The target was the type VI secretion system protein VasD, from Enterobacterales.

Target sequence: MPQNRQIDLRLNATANLNASASGVAQPVKMCVVELNREGWLPPGLYQGRTCSDISTGGEVIRVTSFIMTPLETRKYQHEVPYEEERWLVVAAEFQSPGVGNGLIQLKSEARKDFNPVILIDGNHMSLLNITKP

Starting nanobody, numbered sequentially along the chain: QVQLVESGGGLVQPGGSLRLSCAASGFTLSDYTISWVRQAPGEGFEWVSSINPEDETADGDSAKGRFTTSRDDAKNTLYLQMSNLQPEDTGVYYCATSIYYFDDPDSESWGQGTQVTVSS

Predicted starting complex, target first:
């Protein structure tokens, strides 16, 4: 049997998710894009359509899109070949994009499981060094 | 099988109150973040509020100061207490949750909705 490993990404949204200038939280369109190489950028990034019109093929292995609500936790889980590196682009179409344009890139190294946690607060995403419960 | 059933909608005069219910079966409601959303005639969905397993709530503009979201764990039921209702609150109200992984297109669960009509 081919040997596999786990990618287990957790996304945690705070009560302040995607808050506008008035300070009111709002849901936000997000996507997780799994890739077989580093450095991929969404075609709609600079037009504010970061999670639109992404097709699988070539560099893009999987695309998952959803609406994230305040206080929500979501998981991305995928079994991948043990010897393969993968990259994830996690993107959010924030109302008021900040530094990083609502995008974070993660590297999932070969030969080990990958269990990152991303906190999404305001218009910002940060990688946490917290093991999931 | 996972199921969400909304009820408690109806016709009410401006300034009135209603309590909506969302009964869940097939899963434990308090294990997940659950949201109220609504859809006015001819418009898109509007997020109203969310409640998480720790009983923290987040409210959208439409809910602040007028609506309260709560959960009765013994009945596995979510509530939306609405007060001071106005005609712009008219719409179909849904409860929604995500139970499965991101890559499952059926991972979100929605109820059938309950109609709220605010009219003089």
């Amino acid at each position: 049997m081919p040997q596999n490993r786990q990618i287990d990404l957790r996304l945690n949204a705070t009560a302040n998710l995607n808050a506008s200038a008035s300070g009111v939280a709002q849901p936000v369109k997000m996507c997780v894009v799994e890739l077989n190489r580093e450095g991929w950028l969404p075609p709609g990034l600079y037009q504010g359509r970061t999670c639109s019109d992404i097709s699988t093929g070539g560099e893009v292995i999987r695309v998952t899109s959803f609406i994230m609500t305040p206080l929500e936790t979501r998981k991305y889980q995928h079994e991948v070949p043990y010897e393969e590196e993968r990259w994830l682009v996690v993107a959010a179409e924030f109302q008021s994009p900040g530094v990083g344009n609502g995008l974070i890139q993660l590297k999932s190294e070969a030969r080990k499981d990958f269990n990152p946690v991303i906190l999404i607060d305001g218009n910002h995403m940060s990688l946490l060094n917290i093991t999931k419960p | 099988q996972v199921q969400l059933v909304e009820s408690g909608g109806g016709l009410v005069q401006p300034g009135g109150s209603l309590r909506l219910s969302c009964a869940a079966s097939g899963f434990t409601l308090s294990d997940y973040t659950i949201s109220w959303v609504r859809q006015a005639p001819g418009e898109g969905f509007e997020w109203v509020s969310s409640i998480n397993p720790e009983d923290e709530t987040a409210d959208g503009d439409s809910a602040k100061g007028r609506f309260t979201t709560s959960r009765d764990d013994a009945k596995n039921t979510l509530y939306l207490q609405m007060s001071n209702l106005q005609p712009e609150d008219t719409g179909v109200y849904y409860c929604a949750t995500s139970i499965y992984y991101f890559d499952d297109p059926d991972s979100e669960s929605w109820g059938q909705g309950t109609q709220v009509t605010v009219s003089s």

All structures and outcomes here came from computational prediction, not from experimental measurement.

## Step 1: S50->T

The starting design was the first reference, the design to beat. Its CDR2 residue S50 grazed target T69, P70 and L71. Swapping it for threonine was predicted to weaken binding. The variant had no reliable pose, so crowding by the added methyl group was only a possibility.

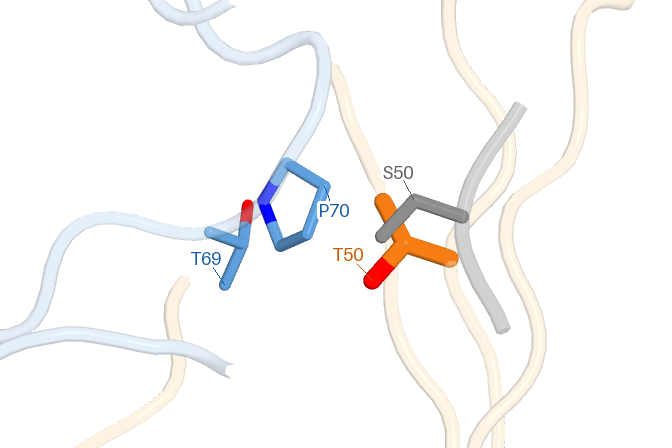
S50->T beside target T69 and P70, with the old side chain gray, the new one orange and target residues blue. Here and below, any dashes link polar atoms that lie close in one sampled model; a bond that most other predictions lack is treated as absent in the text.

## Step 2: F102->Y and D103->E

In CDR3, F102 rested against target T64, F66 and R74, while D103 brushed T64. Adding a hydroxyl to one and lengthening the other was computed to be unfavorable. The model could not place this variant with confidence, and neither swap could be blamed alone.

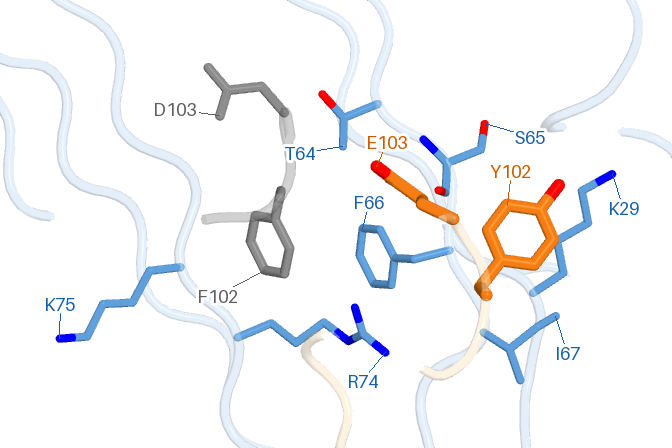
F102->Y and D103->E laid onto the earlier pose, near target T64, F66 and R74.

## Step 3: N52->I

N52 in CDR2 made only glancing contact with target L71. Isoleucine here was predicted to weaken binding greatly, and no dependable pose emerged. So light a contact did not explain the loss; the small polar asparagine may have helped shape the loop.

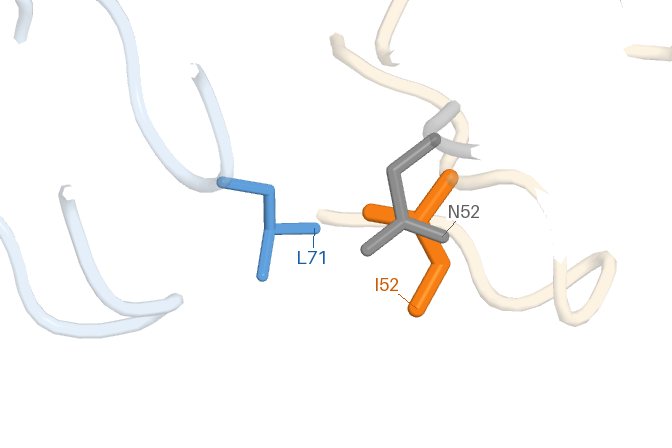
N52->I next to target L71.

## Step 4: S35->R and I99->G

S35 in CDR1 skimmed target T69, and I99 in CDR3 had no consistent contact. Together the swaps were computed to be favorable, and the variant became the reference.

R35 formed a salt bridge with target E72, despite lying near the positive R74, which G99 lightly touched. Binder N52 settled against L71, while binder E108 came close to the like-charged E72. The salt bridge or glycine's backbone freedom could have helped, but neither swap was tested alone.

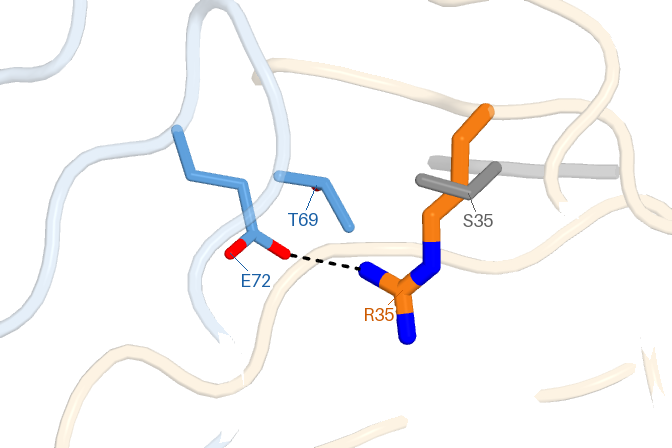
S35->R with target T69 and E72.

## Step 5: Y100->F and Y101->R

In CDR3, Y100 brushed target T73 and K75, while Y101 now had no persistent contact. The pair of swaps left predicted binding about the same, and the reference stayed.

F100 made no lasting contact and R101 only grazed K75. Binder W47 gained packing on target A25 and binder D61 a hydrogen bond to Q26, without net benefit. Neither tyrosine seemed essential in this pose.

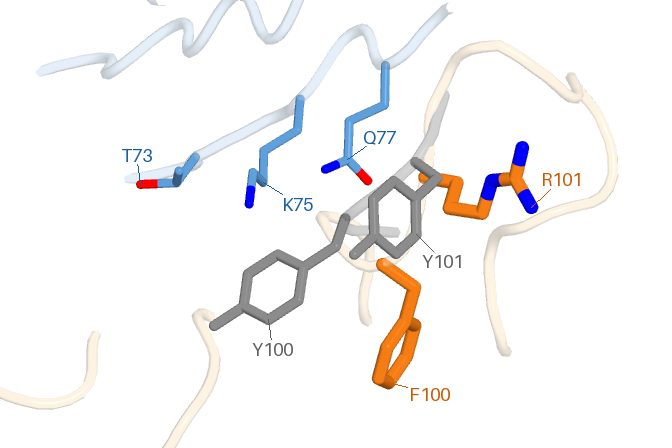
Y100->F and Y101->R near target T73, K75 and Q77.

## Step 6: T57->G

T57 in CDR2 lightly touched target A15 and L71. Removing its side chain was computed to be unfavorable. G57 kept both light contacts, and binder D61 gained a hydrogen bond to target Q26, so the contacts did not account for the loss. Glycine may have made the loop too flexible.

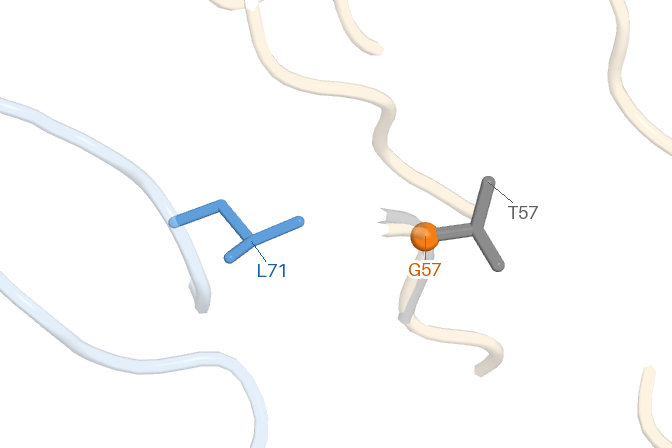
T57->G beside target L71.

## Step 7: N52->W and Y100->H

Binder N52 lay against target L71, and Y100 skimmed T73 and K75. With both swapped, predicted binding weakened sharply, and no trustworthy pose remained. The large loss with isoleucine in step 3 made position 52 the likelier cause, though histidine could have contributed.

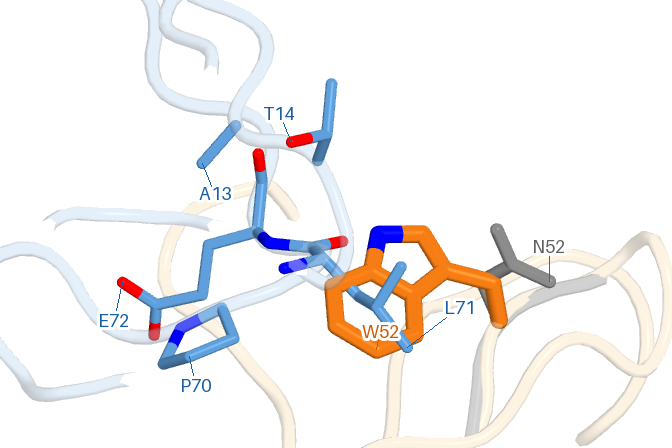
N52->W laid onto the earlier pose, near target P70, L71 and E72.

## Step 8: Y100->W

Here Y100, with its faint contacts to target T73 and K75, received a larger ring. The swap was computed to be roughly neutral and was not kept. W100 packed against K75, and their backbones formed a hydrogen bond, but these added contacts brought no clear predicted gain.

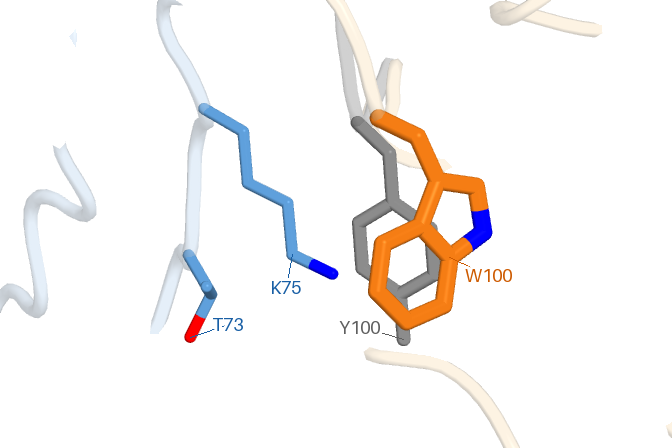
Y100->W with target T73 and K75.

## Step 9: S98->R

S98 in CDR3 packed against target E72 and hydrogen-bonded to it. Arginine made little difference to predicted binding, so the reference held.

R98 formed a salt bridge with E72, hydrogen-bonded to the target's I67 backbone and lay against the like-charged R74. Meanwhile, binder E108 lost both its salt bridge with R74 and its proximity to E72. The gains and losses may have canceled.

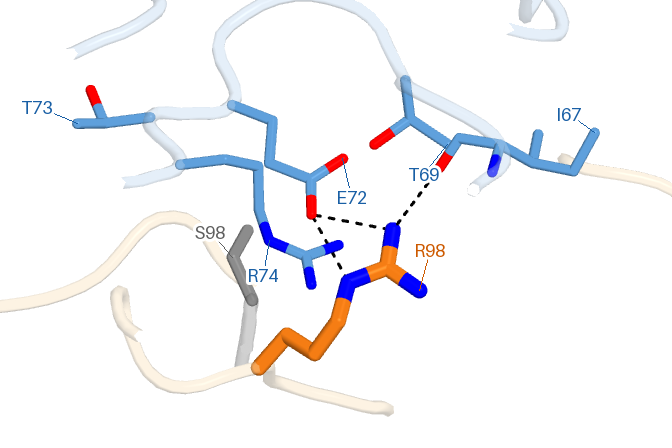
S98->R among target I67, T69, E72, T73 and R74.

## Step 10: T33->N and Y100->Q

T33 in CDR1 hydrogen-bonded to the backbone of target L71 and packed against L71 and E72; Y100 grazed T73 and K75. The combination was predicted to weaken binding.

N33 preserved threonine's contacts and added a hydrogen bond to T73, while Q100 leaned on K75 and binder F102 reached target L11. Binder N52, however, lost its packing on L71. That loss may have mattered, but the two swaps could not be separated.

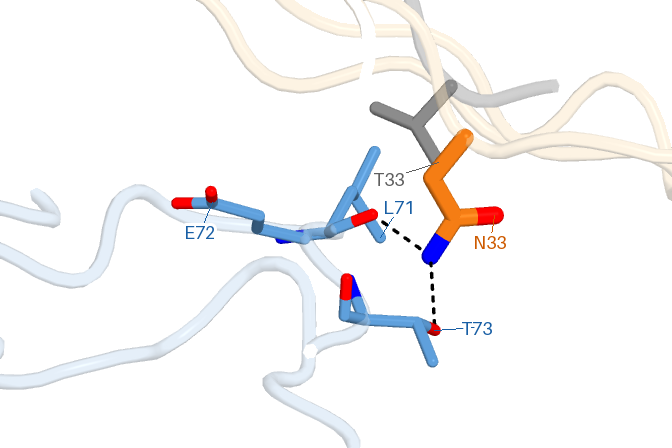
T33->N with target L71, E72 and T73.

## Step 11: F102->I

Although it had packed against the target in the starting design, F102 had no stable contact in the reference. Isoleucine was predicted to strengthen binding, and this variant became the reference.

I102 nestled among target V32, T64, F66, R74, K75 and Y76, and its backbone hydrogen-bonded to that of K75. Elsewhere on the binder, G99 gained a backbone hydrogen bond to R74, D103 packed on T64, and W47 on A25. A branched aliphatic side chain probably fitted this patch better than a flat ring, drawing CDR3 alongside the target strand.

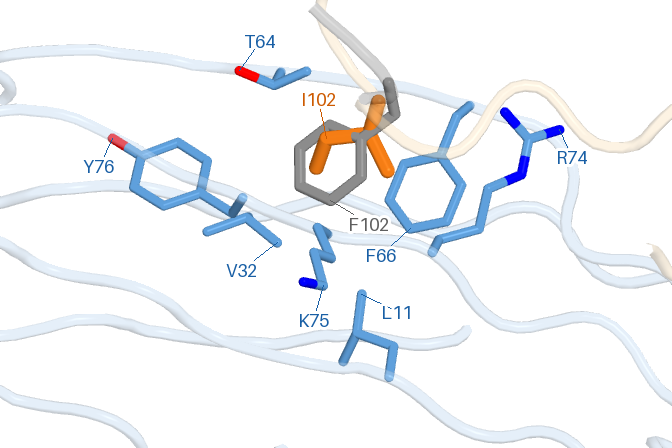
F102->I among target V32, T64, F66, R74, K75 and Y76.

## Step 12: Y100->F

Binder Y100 now shared a backbone hydrogen bond with target K75. Removing its hydroxyl was computed to be about neutral, and tyrosine stayed. F100 retained the bond, as expected for an interaction made by the main chain.

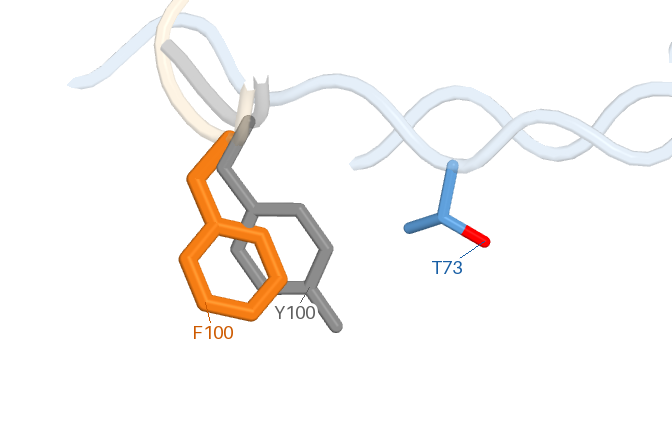
Y100->F next to target T73.

## Step 13: T33->F and I102->T

Binder T33 held its hydrogen bond to the L71 backbone and its packing on L71 and E72, while I102 covered the patch around target F66. Swapping both was computed to be unfavorable.

F33 kept the packing but lost the hydrogen bond. T102 only brushed K75 and Y76, losing the backbone bond to K75. Binder W47 also slipped off target A25, and A58 off A15 and P70. Either the missing hydroxyl at 33 or the smaller, polar side chain at 102 could have been responsible.

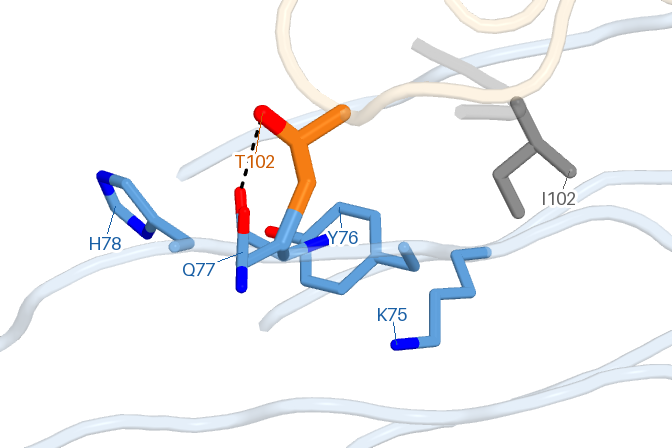
I102->T near target K75, Y76, Q77 and H78, with the old binder laid onto the new pose.

## Step 14: S98->R

The swap from step 9 returned on a reference carrying I102, where S98 packed against target E72 and hydrogen-bonded to the T73 backbone. This time it was predicted to strengthen binding, giving a new reference.

R98 again formed a salt bridge with E72, bonded to the I67 backbone and lay along R74 despite their like charges. Binder Y100 gained a backbone hydrogen bond to R74. Binder R35 gave up its salt bridge with E72, while A58 and D61 lost packing on target P70 and V24, respectively. Arginine probably paid off because I102 had already seated CDR3 against the strand.

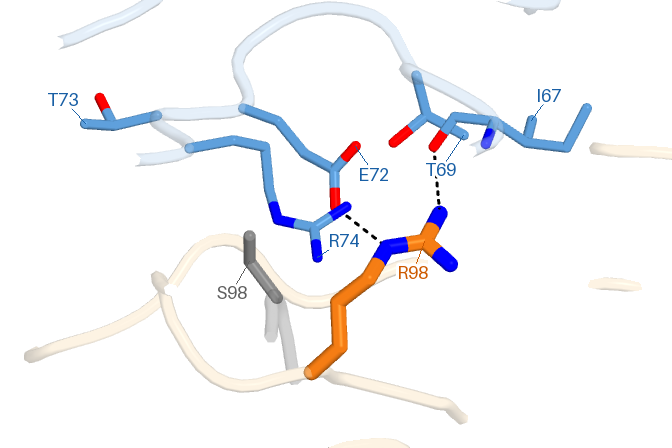
S98->R with target I67, T69, E72, T73 and R74.

## Step 15: R98->K and I102->V

Binder R98 linked target I67, E72 and R74, and I102 filled the patch bounded by V32, F66 and Y76. Although both swaps were conservative, together they were computed to be strongly unfavorable.

K98 kept its contacts with I67 and R74 but lost the E72 salt bridge, which reverted to binder R35. V102 lost only its contact with target V32. Binder Y100 lost its backbone bond to R74, while D61 regained V24. Arginine's broad charged group and isoleucine's extra reach may both have mattered, but their shares were unknown.

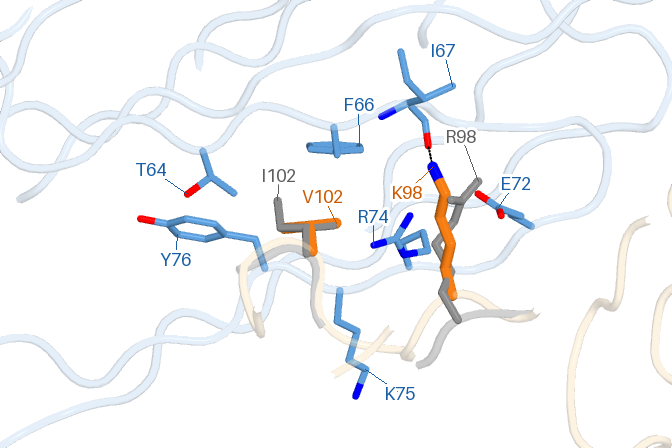
R98->K and I102->V near target T64, F66, I67, E72, R74, K75 and Y76.

## What the target favored

The best design was the reference from step 14, carrying S35->R, S98->R, I99->G and F102->I. It had a confidently modelled interface and was predicted to bind much more strongly than the start.

Final sequence: QVQLVESGGGLVQPGGSLRLSCAASGFTLSDYTIRWVRQAPGEGFEWVSSINPEDETADGDSAKGRFTTSRDDAKNTLYLQMSNLQPEDTGVYYCATRGYYIDDPDSESWGQGTQVTVSS

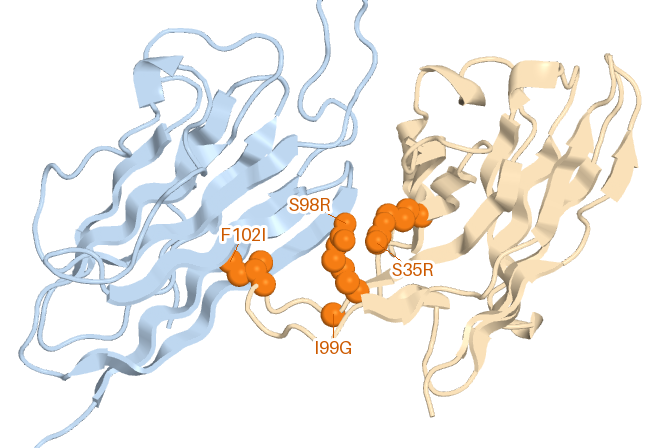
The final complex, with the target pale blue, the binder pale orange and side chains that differ from the start as orange spheres.

The predictions favored a CDR3 lying along the target strand at R74 and K75, held by backbone hydrogen bonds from positions 99, 100 and 102. Isoleucine suited position 102, on the largely hydrophobic patch around target V32, F66 and Y76. With it in place, arginine at 98 was favored, pairing with E72 and reaching the I67 backbone. R35, which ended up against target T69, and G99 were supported only as a pair. Position 100 tolerated phenylalanine or tryptophan without gain.

Around the target's T69 to E72, the predictions favored keeping the original small polar residues: T33 for its bond to the L71 backbone, along with S50, N52 and T57. Binder W47, E56 and A58 supplied further packing but were never varied.

The predictions argued against threonine at 50, large hydrophobic residues at 52 and glycine at 57. Replacing T33, putting a smaller or polar residue at 102, and using lysine at 98 also looked risky, though each was seen only alongside another swap.